The target is a DUF3224 domain-containing protein from Jaapia argillacea MUCL 33604: MPSIYTSTVMNKWDEDQTIEDTPRVTPAHAIFDLPEVKGKTATELIMSHLPDGNAAYVYAETITAEDFDGKKGSFIVQGSGIWDGKEHKATGTFEVVEGSGTGELKGIKGKGFSENTPKHGYRFEVTF

The starting binder is an antibody Fv: VH: QVQLVQSGAEVKKPGSSVKVSCKASGYTISSYGIHWVRQAPGQGLEWMGWIFLLFRYIQYNEKFKGRVTITADKSTSTAYMELSSLRSEDTAVYYCAREKGDDLYWGQGTTVTVSS VL: DIQMTQSPSSLSASVGDRVTITCKASQNIDKLLAWYQQKPGKAPKSLISSASTLVSGVPSRFSGSGSGTDFTLTISSLQPEDFATYFCQQFDSNPWTFGQGTKVEIK

Computed backbone of the complex, before any changes:
């Protein structure tokens, strides 16, 4: 099964930042551009910030794409990850929410990974 | 409560650089996105880029590629924008703006005049 | 880049008038649009976020509508303090872009 890759480009990060204590839990809303699939996310996160500058997070995210392996549509993923505050890198895993696909992505299922090579992005392992 | 105070007006010659500062009070600068926007005399607004220091995330408008550098210093709660190789068309008011939710909260502006 | 085109470039109006300003995006930006007010010598001030959400502290005579490519800012009854320039701004795609502005002047 061929892998699909897109880099992630932060467009927006909105998190309640009146609370600066660590450890803390804060909700966040983010928008990422996904250039290699001509797409965008709408992302809802729960961030767990730690005293050492690291964080762990869980999220649900709608991905809308004009060119996901040549297909147009949207789908939802849910996942988790770790922010390494020293190296400034995020890694994690996510799964496609079955039944969430629309348009030409109807029936999409599988999983994916948040990786940092060649730069931060998503690698998808999905079927239609 | 939150204030962004920018450095004072500057007069510069073509080919030189300018570094504008933006000091935040009332919050930790690393916890919010800081945007830089300029406005030439009688013109609209032009987004230059942003920094989100918590994630060391920096993004530039490609129009300014190679000429703009955005930085921040957490210890002084100050963001900086440096524009190099100045041209007369860079004459503008330069604003920093803090992102909160979907809103922007703006500094007072810094006038940069580029003239021979 | 997404181009934002405002209409009109300027208008003259009297206190109490209903004012309508439009903004057209060169591609679908969903509701990812903000409106700003700017008075001479001052920084812009947020009025409307996400096409239609009134920013806290902004008078209710301001409203926004639209989705996709066509957006409208309405001032239902113009007040003396509303004479200013108004900008739309998209935050759908990098780079963020602004409309050229609409100057609202006293008649």
């Amino acid at each position: 099964m061929p892998s699909i890759y897109t880099s992630t480009v932060m467009n927006k990060w909105d998190e309640d930042q009146t609370i600066e204590d660590t450890p803390r839990v804060t909700p966040a809303h983010a928008i990422f551009d996904l250039p290699e699939v001509k797409g965008k996310t709408a992302t809802e996160l729960i961030m767990s910030h730690l005293p050492d500058g690291n964080a762990a997070y869980v999220y649900a995210e709608t991905i809308t794409a004009e060119d996901f392996d040549g297909k147009k549509g949207s789908f939802i993923v849910q996942g988790s990850g770790i922010w390494d505050g020293k190296e400034h890198k995020a890694t994690g895993t996510f799964e496609v929410v079955e039944g969430s696909g629309t348009g030409e992505l109807k029936g999409i299922k599988g999983k994916g990974f948040s990786e940092n090579t060649p730069k931060h992005g998503y690698r998808f392992e999905v079927t239609f | 409560q939150v204030q962004l105070v920018q450095s004072g007006a500057e007069v510069k010659k073509p080919g030189s650089s300018v570094k504008v500062s933006c000091k935040a009070s009332g919050y930790t600068i690393s916890s919010y996105g800081i945007h830089w926007v300029r406005q030439a005399p009688g013109q609209g607004l032009e987004w230059m880029g942003w920094i989100f220091l918590l994630f060391r995330y920096i993004q530039y408008n490609e129009k300014f590629k190679g000429r703009v550098t955005i930085t921040a210093d957490k210890s002084t709660s100050t963001a900086y924008m440096e524009l190099s190789s100045l041209r007369s068309e860079d004459t503008a008011v330069y604003y920093c703006a803090r992102e909160k939710g979907d809103d922007l909260y703006w500094g007072q502006g810094t006038t940069v005049t580029v003239s021979s | 880049d997404i181009q934002m085109t405002q209409s009109p470039s300027s208008l003259s109006a009297s206190v109490g008038d209903r004012v309508t300003i439009t903004c057209k995006a060169s591609q679908n930006i969903d509701k990812l649009l903000a409106w700003y007010q700017q008075k001479p010598g001052k920084a812009p001030k947020s009025l409307i976020s996400s096409a239609s959400t009134l920013v806290s502290g902004v008078p209710s005579r301001f409203s926004g509508s639209g989705s996709g490519t066509d957006f409208t800012l309405t001032i239902s009854s113009l007040q003396p303090e509303d004479f200013a320039t108004y900008f739309c701004q998209q935050f759908d795609s990098n780079p963020w872009t602004f409309g050229q502005g609409t100057k609202v002047e006293i008649k």

Numbering runs sequentially along each chain. Binder residues are marked VH or VL, and unmarked residues are the target's.

The site centres on the V9–D14 strand and the following loop through E20, with I31, K40, W83 and H88 on other strands. At the start, VH W50, F52, F55 and Y57 cover the patch around M10 and W13, VH E99 and D102 form salt bridges with K12, and CDR-L3 hydrogen-bonds to N11. Every structure and effect on binding described here comes from computation rather than experiment.

Q: What is the verdict on VL D92→T/S93→A?

A: Strongly detrimental, by prediction. In the incumbent, the best design so far, VL D92 forms a salt bridge with K40 and hydrogen-bonds through its backbone to N11 and K40, while VL S93 only grazes the target. The mutant cannot be placed reliably, so its contacts offer no explanation.

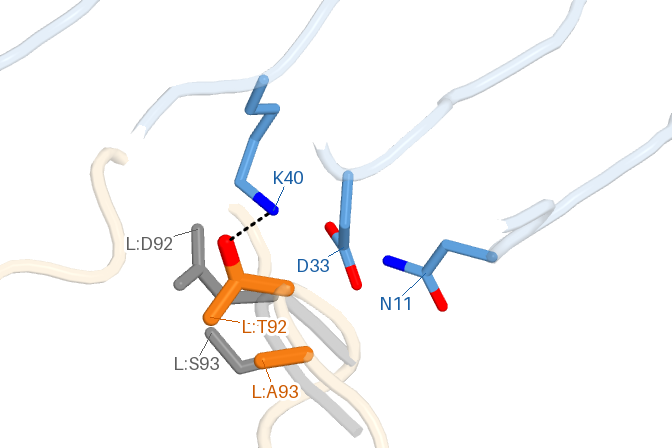
VL D92→T/S93→A near N11, D33 and K40, with old side chains gray, new ones orange and target residues blue. In every panel, a dashed line is a polar contact in that particular model; the text counts only contacts that most of the models share.

Q: If we make VH T28→I/S31→K, do we lose affinity?

A: No, predicted affinity is about the same, and the incumbent stays. Isoleucine cannot keep threonine's hydrogen bond to E20, but lysine adds a salt bridge there and a hydrogen bond to the Q17 backbone. It also sits near the like-charged R24, and VH E99 loses its bridge to K12. Gains and losses plausibly cancel.

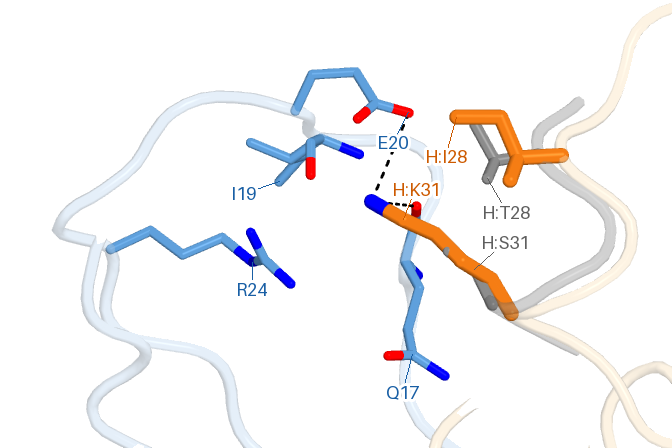
VH T28→I/S31→K beside Q17, E20 and R24.

Q: Rate VH S31→E/Q59→W: helps, hurts, or neutral?

A: It is predicted to hurt badly. VH S31 lies against Q17, and VH Q59 only brushes V9 and M10. Added charge or bulk could be responsible, but the modelled complex is too uncertain to tell.

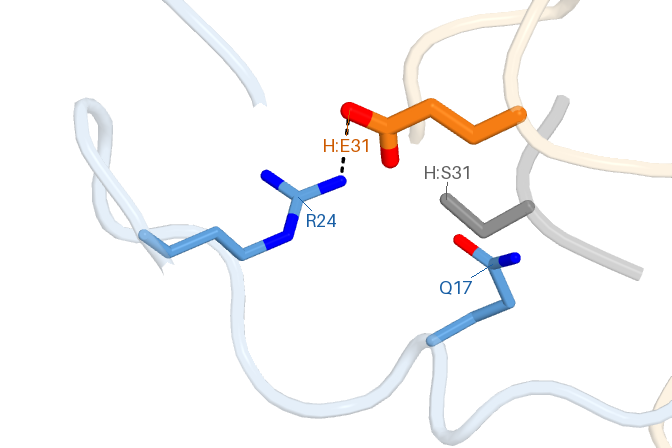
VH S31→E with Q17 and R24.

Q: What is the verdict on VH Y57→K/Q59→G with VL D92→G?

A: The prediction is strongly detrimental. The replacements remove the ring resting on M10 and the charge paired with K40, and the glycines may loosen their loops. No dependable binding geometry emerges, and no single replacement can be blamed.

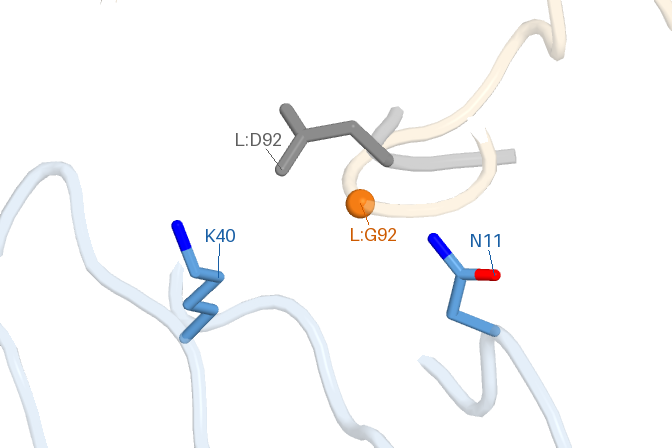
VL D92→G with N11 and K40.

Q: If we make VH Y32→W with VL F91→Y, do we lose affinity?

A: Yes, computed affinity falls. VH Y32 lightly contacts Q17 and T18, and VL F91 bonds to N11 through its backbone. Both side chains grow, but with the mutant's placement unresolved, crowding is only a guess.

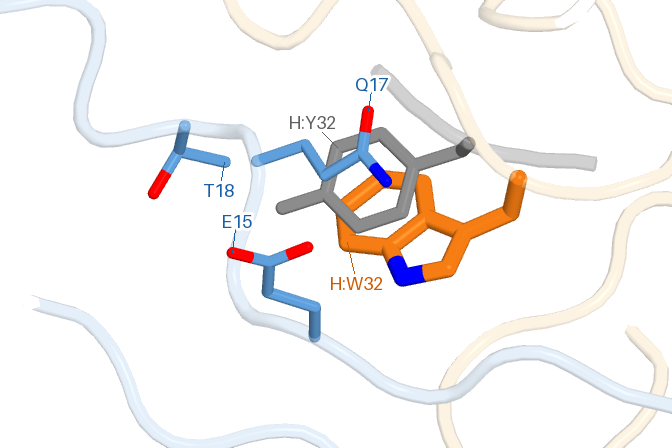
VH Y32→W near E15, Q17 and T18.

Q: Rate VH D102→S with VL L32→W/D92→S: helps, hurts, or neutral?

A: It hurts predicted binding. The serines give up salt bridges to K12 and K40, and VH S31 loses its backbone bond to Q17. VL W32 rests on I31 as leucine does, now joined by VL F91, but this packing apparently cannot repay the polar losses.

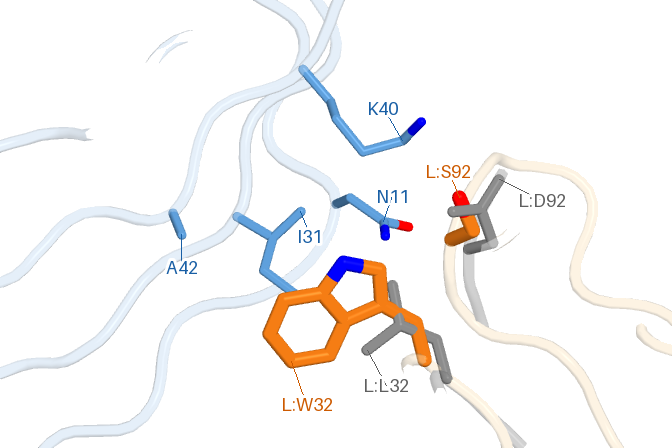
VL L32→W/D92→S among N11, I31 and K40.

Q: What is the verdict on VH F52→V/R56→I/Y57→R?

A: Detrimental, as modelled. The original side chains lie against W13, H88 and M10, respectively. The new contacts are uncertain, though taking aromatic rings away from the nonpolar M10 and W13 is a plausible cost.

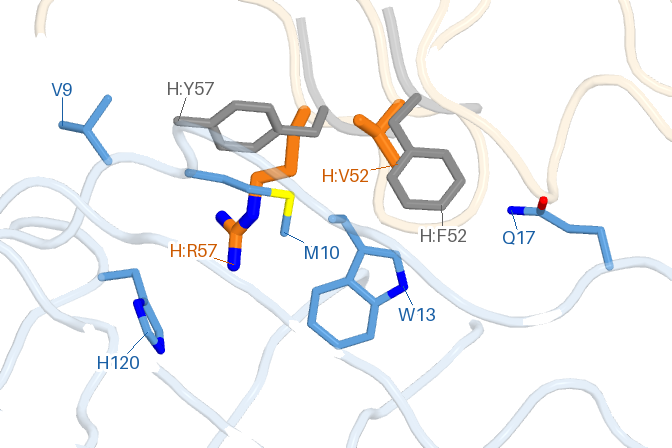
VH F52→V/Y57→R near V9, M10 and W13.

Q: If we make VH T28→N/G101→K with VL D92→L, do we lose affinity?

A: No, affinity is expected to hold roughly level, and the incumbent remains. Hydrogen bonds to E20, K12 and N11 go, as do the polar links from VL 92 to K40. In apparent compensation, VL L92 leans on K40, VH K101 packs against D14, and VH Y32 bonds to the Q17 backbone.

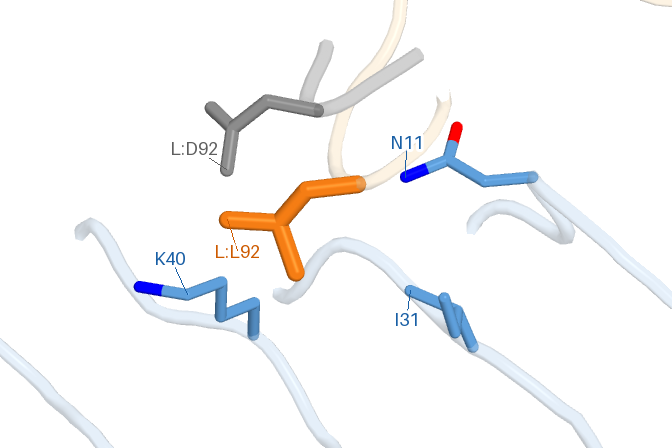
VL D92→L with N11, I31 and K40.

Q: Rate VH Y32→R/Q59→N: helps, hurts, or neutral?

A: Neutral in the prediction, so it is not adopted. Both positions skim the target before and after. Bonds shift elsewhere, including a new salt bridge from VL D30 to K40, without evident net benefit.

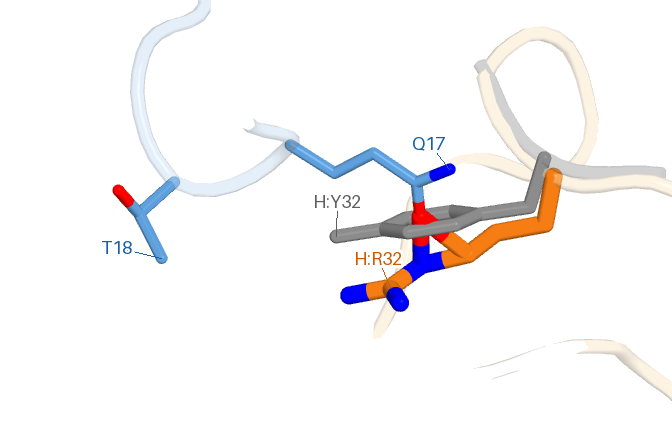
VH Y32→R beside Q17 and T18.

Q: What is the verdict on VL D92→W/W96→R?

A: Strongly beneficial, by prediction, and this mutant becomes the incumbent. VL W92 gives up the salt bridge but keeps the backbone bonds to N11 and K40, and it packs against K40, whose long hydrocarbon stem suits a ring. VL R96 retains a hydrogen bond to N11 and also reaches that residue's backbone. Either replacement, or both, could supply the gain.

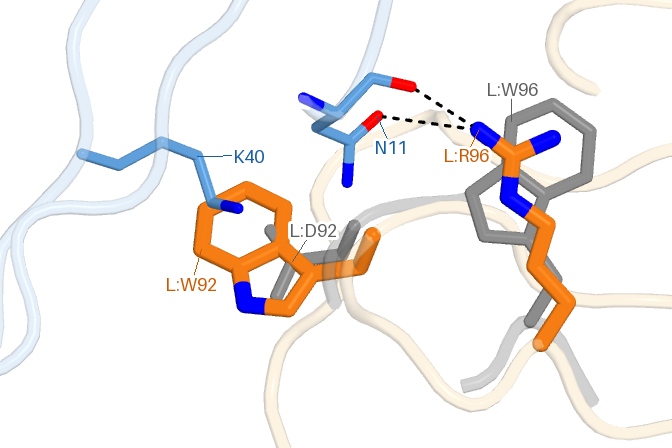
VL D92→W/W96→R with N11 and K40.

Q: If we make VH T28→N/R56→G/Y57→H, do we lose affinity?

A: No, we gain predicted affinity, and all three replacements carry forward. Histidine preserves tyrosine's packing on M10 and its bond to the M10 backbone, while VH N28 and G56 largely let go of E20 and H88. Elsewhere, VL W92 gains contact with I31, and VL F91 loses its hold on N11 and K12. These mixed changes do not clearly explain the improvement.

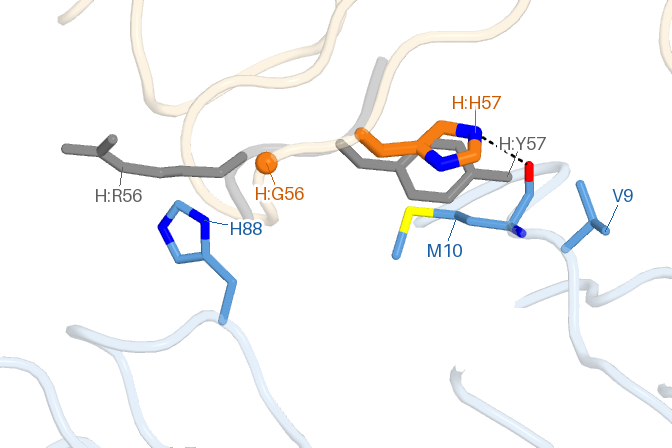
VH R56→G/Y57→H near V9, M10 and H88.

Q: Rate VL W92→D/R96→W: helps, hurts, or neutral?

A: It hurts greatly in the model, so the incumbent stands. This reversal restores the K40 salt bridge and removes a positive charge near K12. However, VL 92 loses its I31 packing and its backbone bond to K40, and VL 96 no longer reaches the N11 backbone. The result supports the tryptophan and arginine as a pair, without separating their roles.

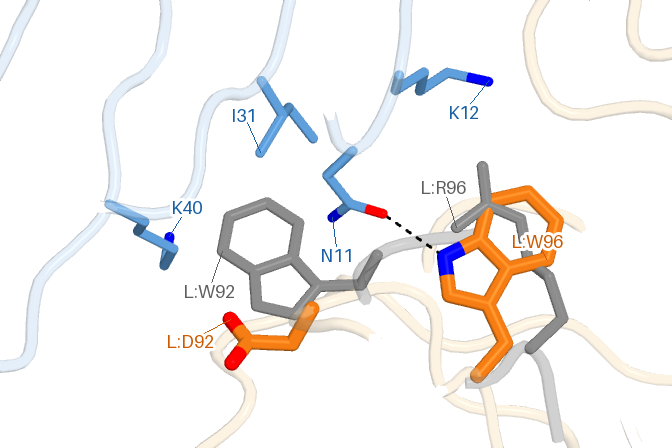
VL W92→D/R96→W among N11, K12, I31 and K40.

Q: What is the verdict on VH S31→N/L54→K/G101→K?

A: Beneficial, as computed, giving a new incumbent. VH N31 adds hydrogen bonds to E20 and, through its backbone, to Q17. Where leucine hardly reaches the target, VH K54 pairs with E15 and bonds to Q17, despite nearby R24. VH K101 keeps the backbone bond to K12 and adds packing on D14. Hydrogen-bond donors and positive charge seem to suit this acidic stretch.

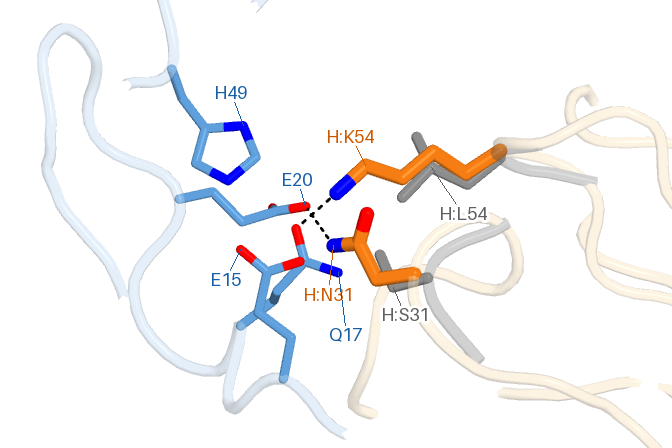
VH S31→N/L54→K beside E15, Q17 and E20.

Q: If we make VH F52→L/F55→V with VL S93→T, do we lose affinity?

A: Yes, modelled affinity drops, and the mutant is set aside. VH L52 still meets W13, but VH V55 loses it, retaining only M10 and W83. A new hydrogen bond from VL T93 to K40 apparently cannot offset the thinner cover on this nonpolar patch.

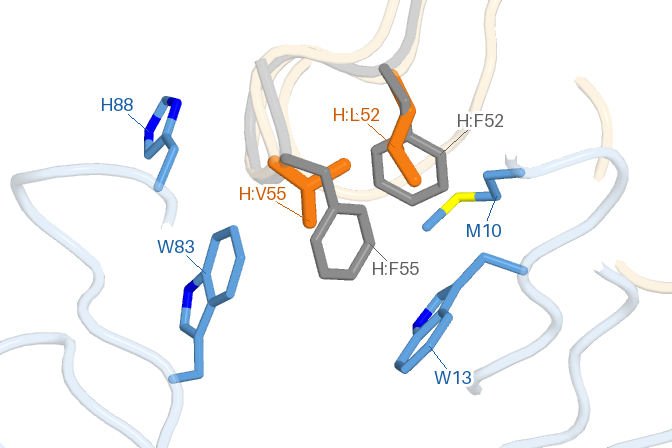
VH F52→L/F55→V with M10, W13 and W83.

The best design overall carries VH T28→N/S31→N/L54→K/R56→G/Y57→H/G101→K and VL D92→W/W96→R, and is predicted to bind far better than the start: VH: QVQLVQSGAEVKKPGSSVKVSCKASGYNISNYGIHWVRQAPGQGLEWMGWIFLKFGHIQYNEKFKGRVTITADKSTSTAYMELSSLRSEDTAVYYCAREKKDDLYWGQGTTVTVSS VL: DIQMTQSPSSLSASVGDRVTITCKASQNIDKLLAWYQQKPGKAPKSLISSASTLVSGVPSRFSGSGSGTDFTLTISSLQPEDFATYFCQQFWSNPRTFGQGTKVEIK

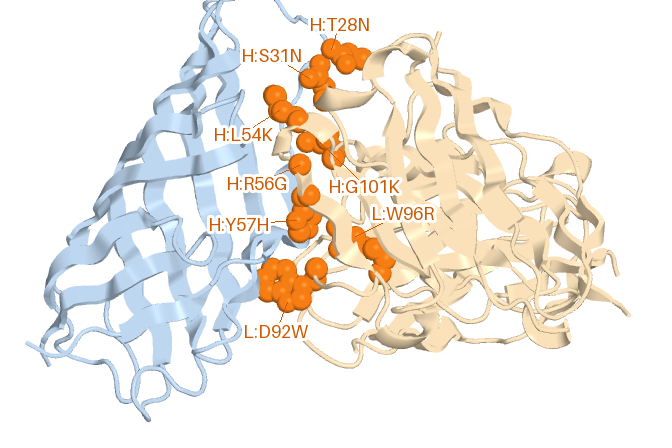
The whole final complex, with the target pale blue, the binder pale orange and side chains that differ from the start as orange spheres.

Against this target, the predictions most clearly favor tryptophan at VL 92, lying against I31 and K40, together with arginine at VL 96, hydrogen-bonding to N11. They also favor aromatic rings at VH 52, 55 and 57 over M10, W13 and W83, alongside the untested VH W50. The acidic stretch from D14 to E20 appears to suit asparagine at VH 31 and lysines at VH 54 and 101, taken as a group, while acidic VH E99 and D102 pair with K12.

The combinations to avoid are those that shrink the VH aromatics, put lysine or arginine at VH 57, or trade the VL 92 salt bridge for a small side chain that offers little packing in return. Every mutant combines replacements, so these preferences are firmer for groups than for single positions.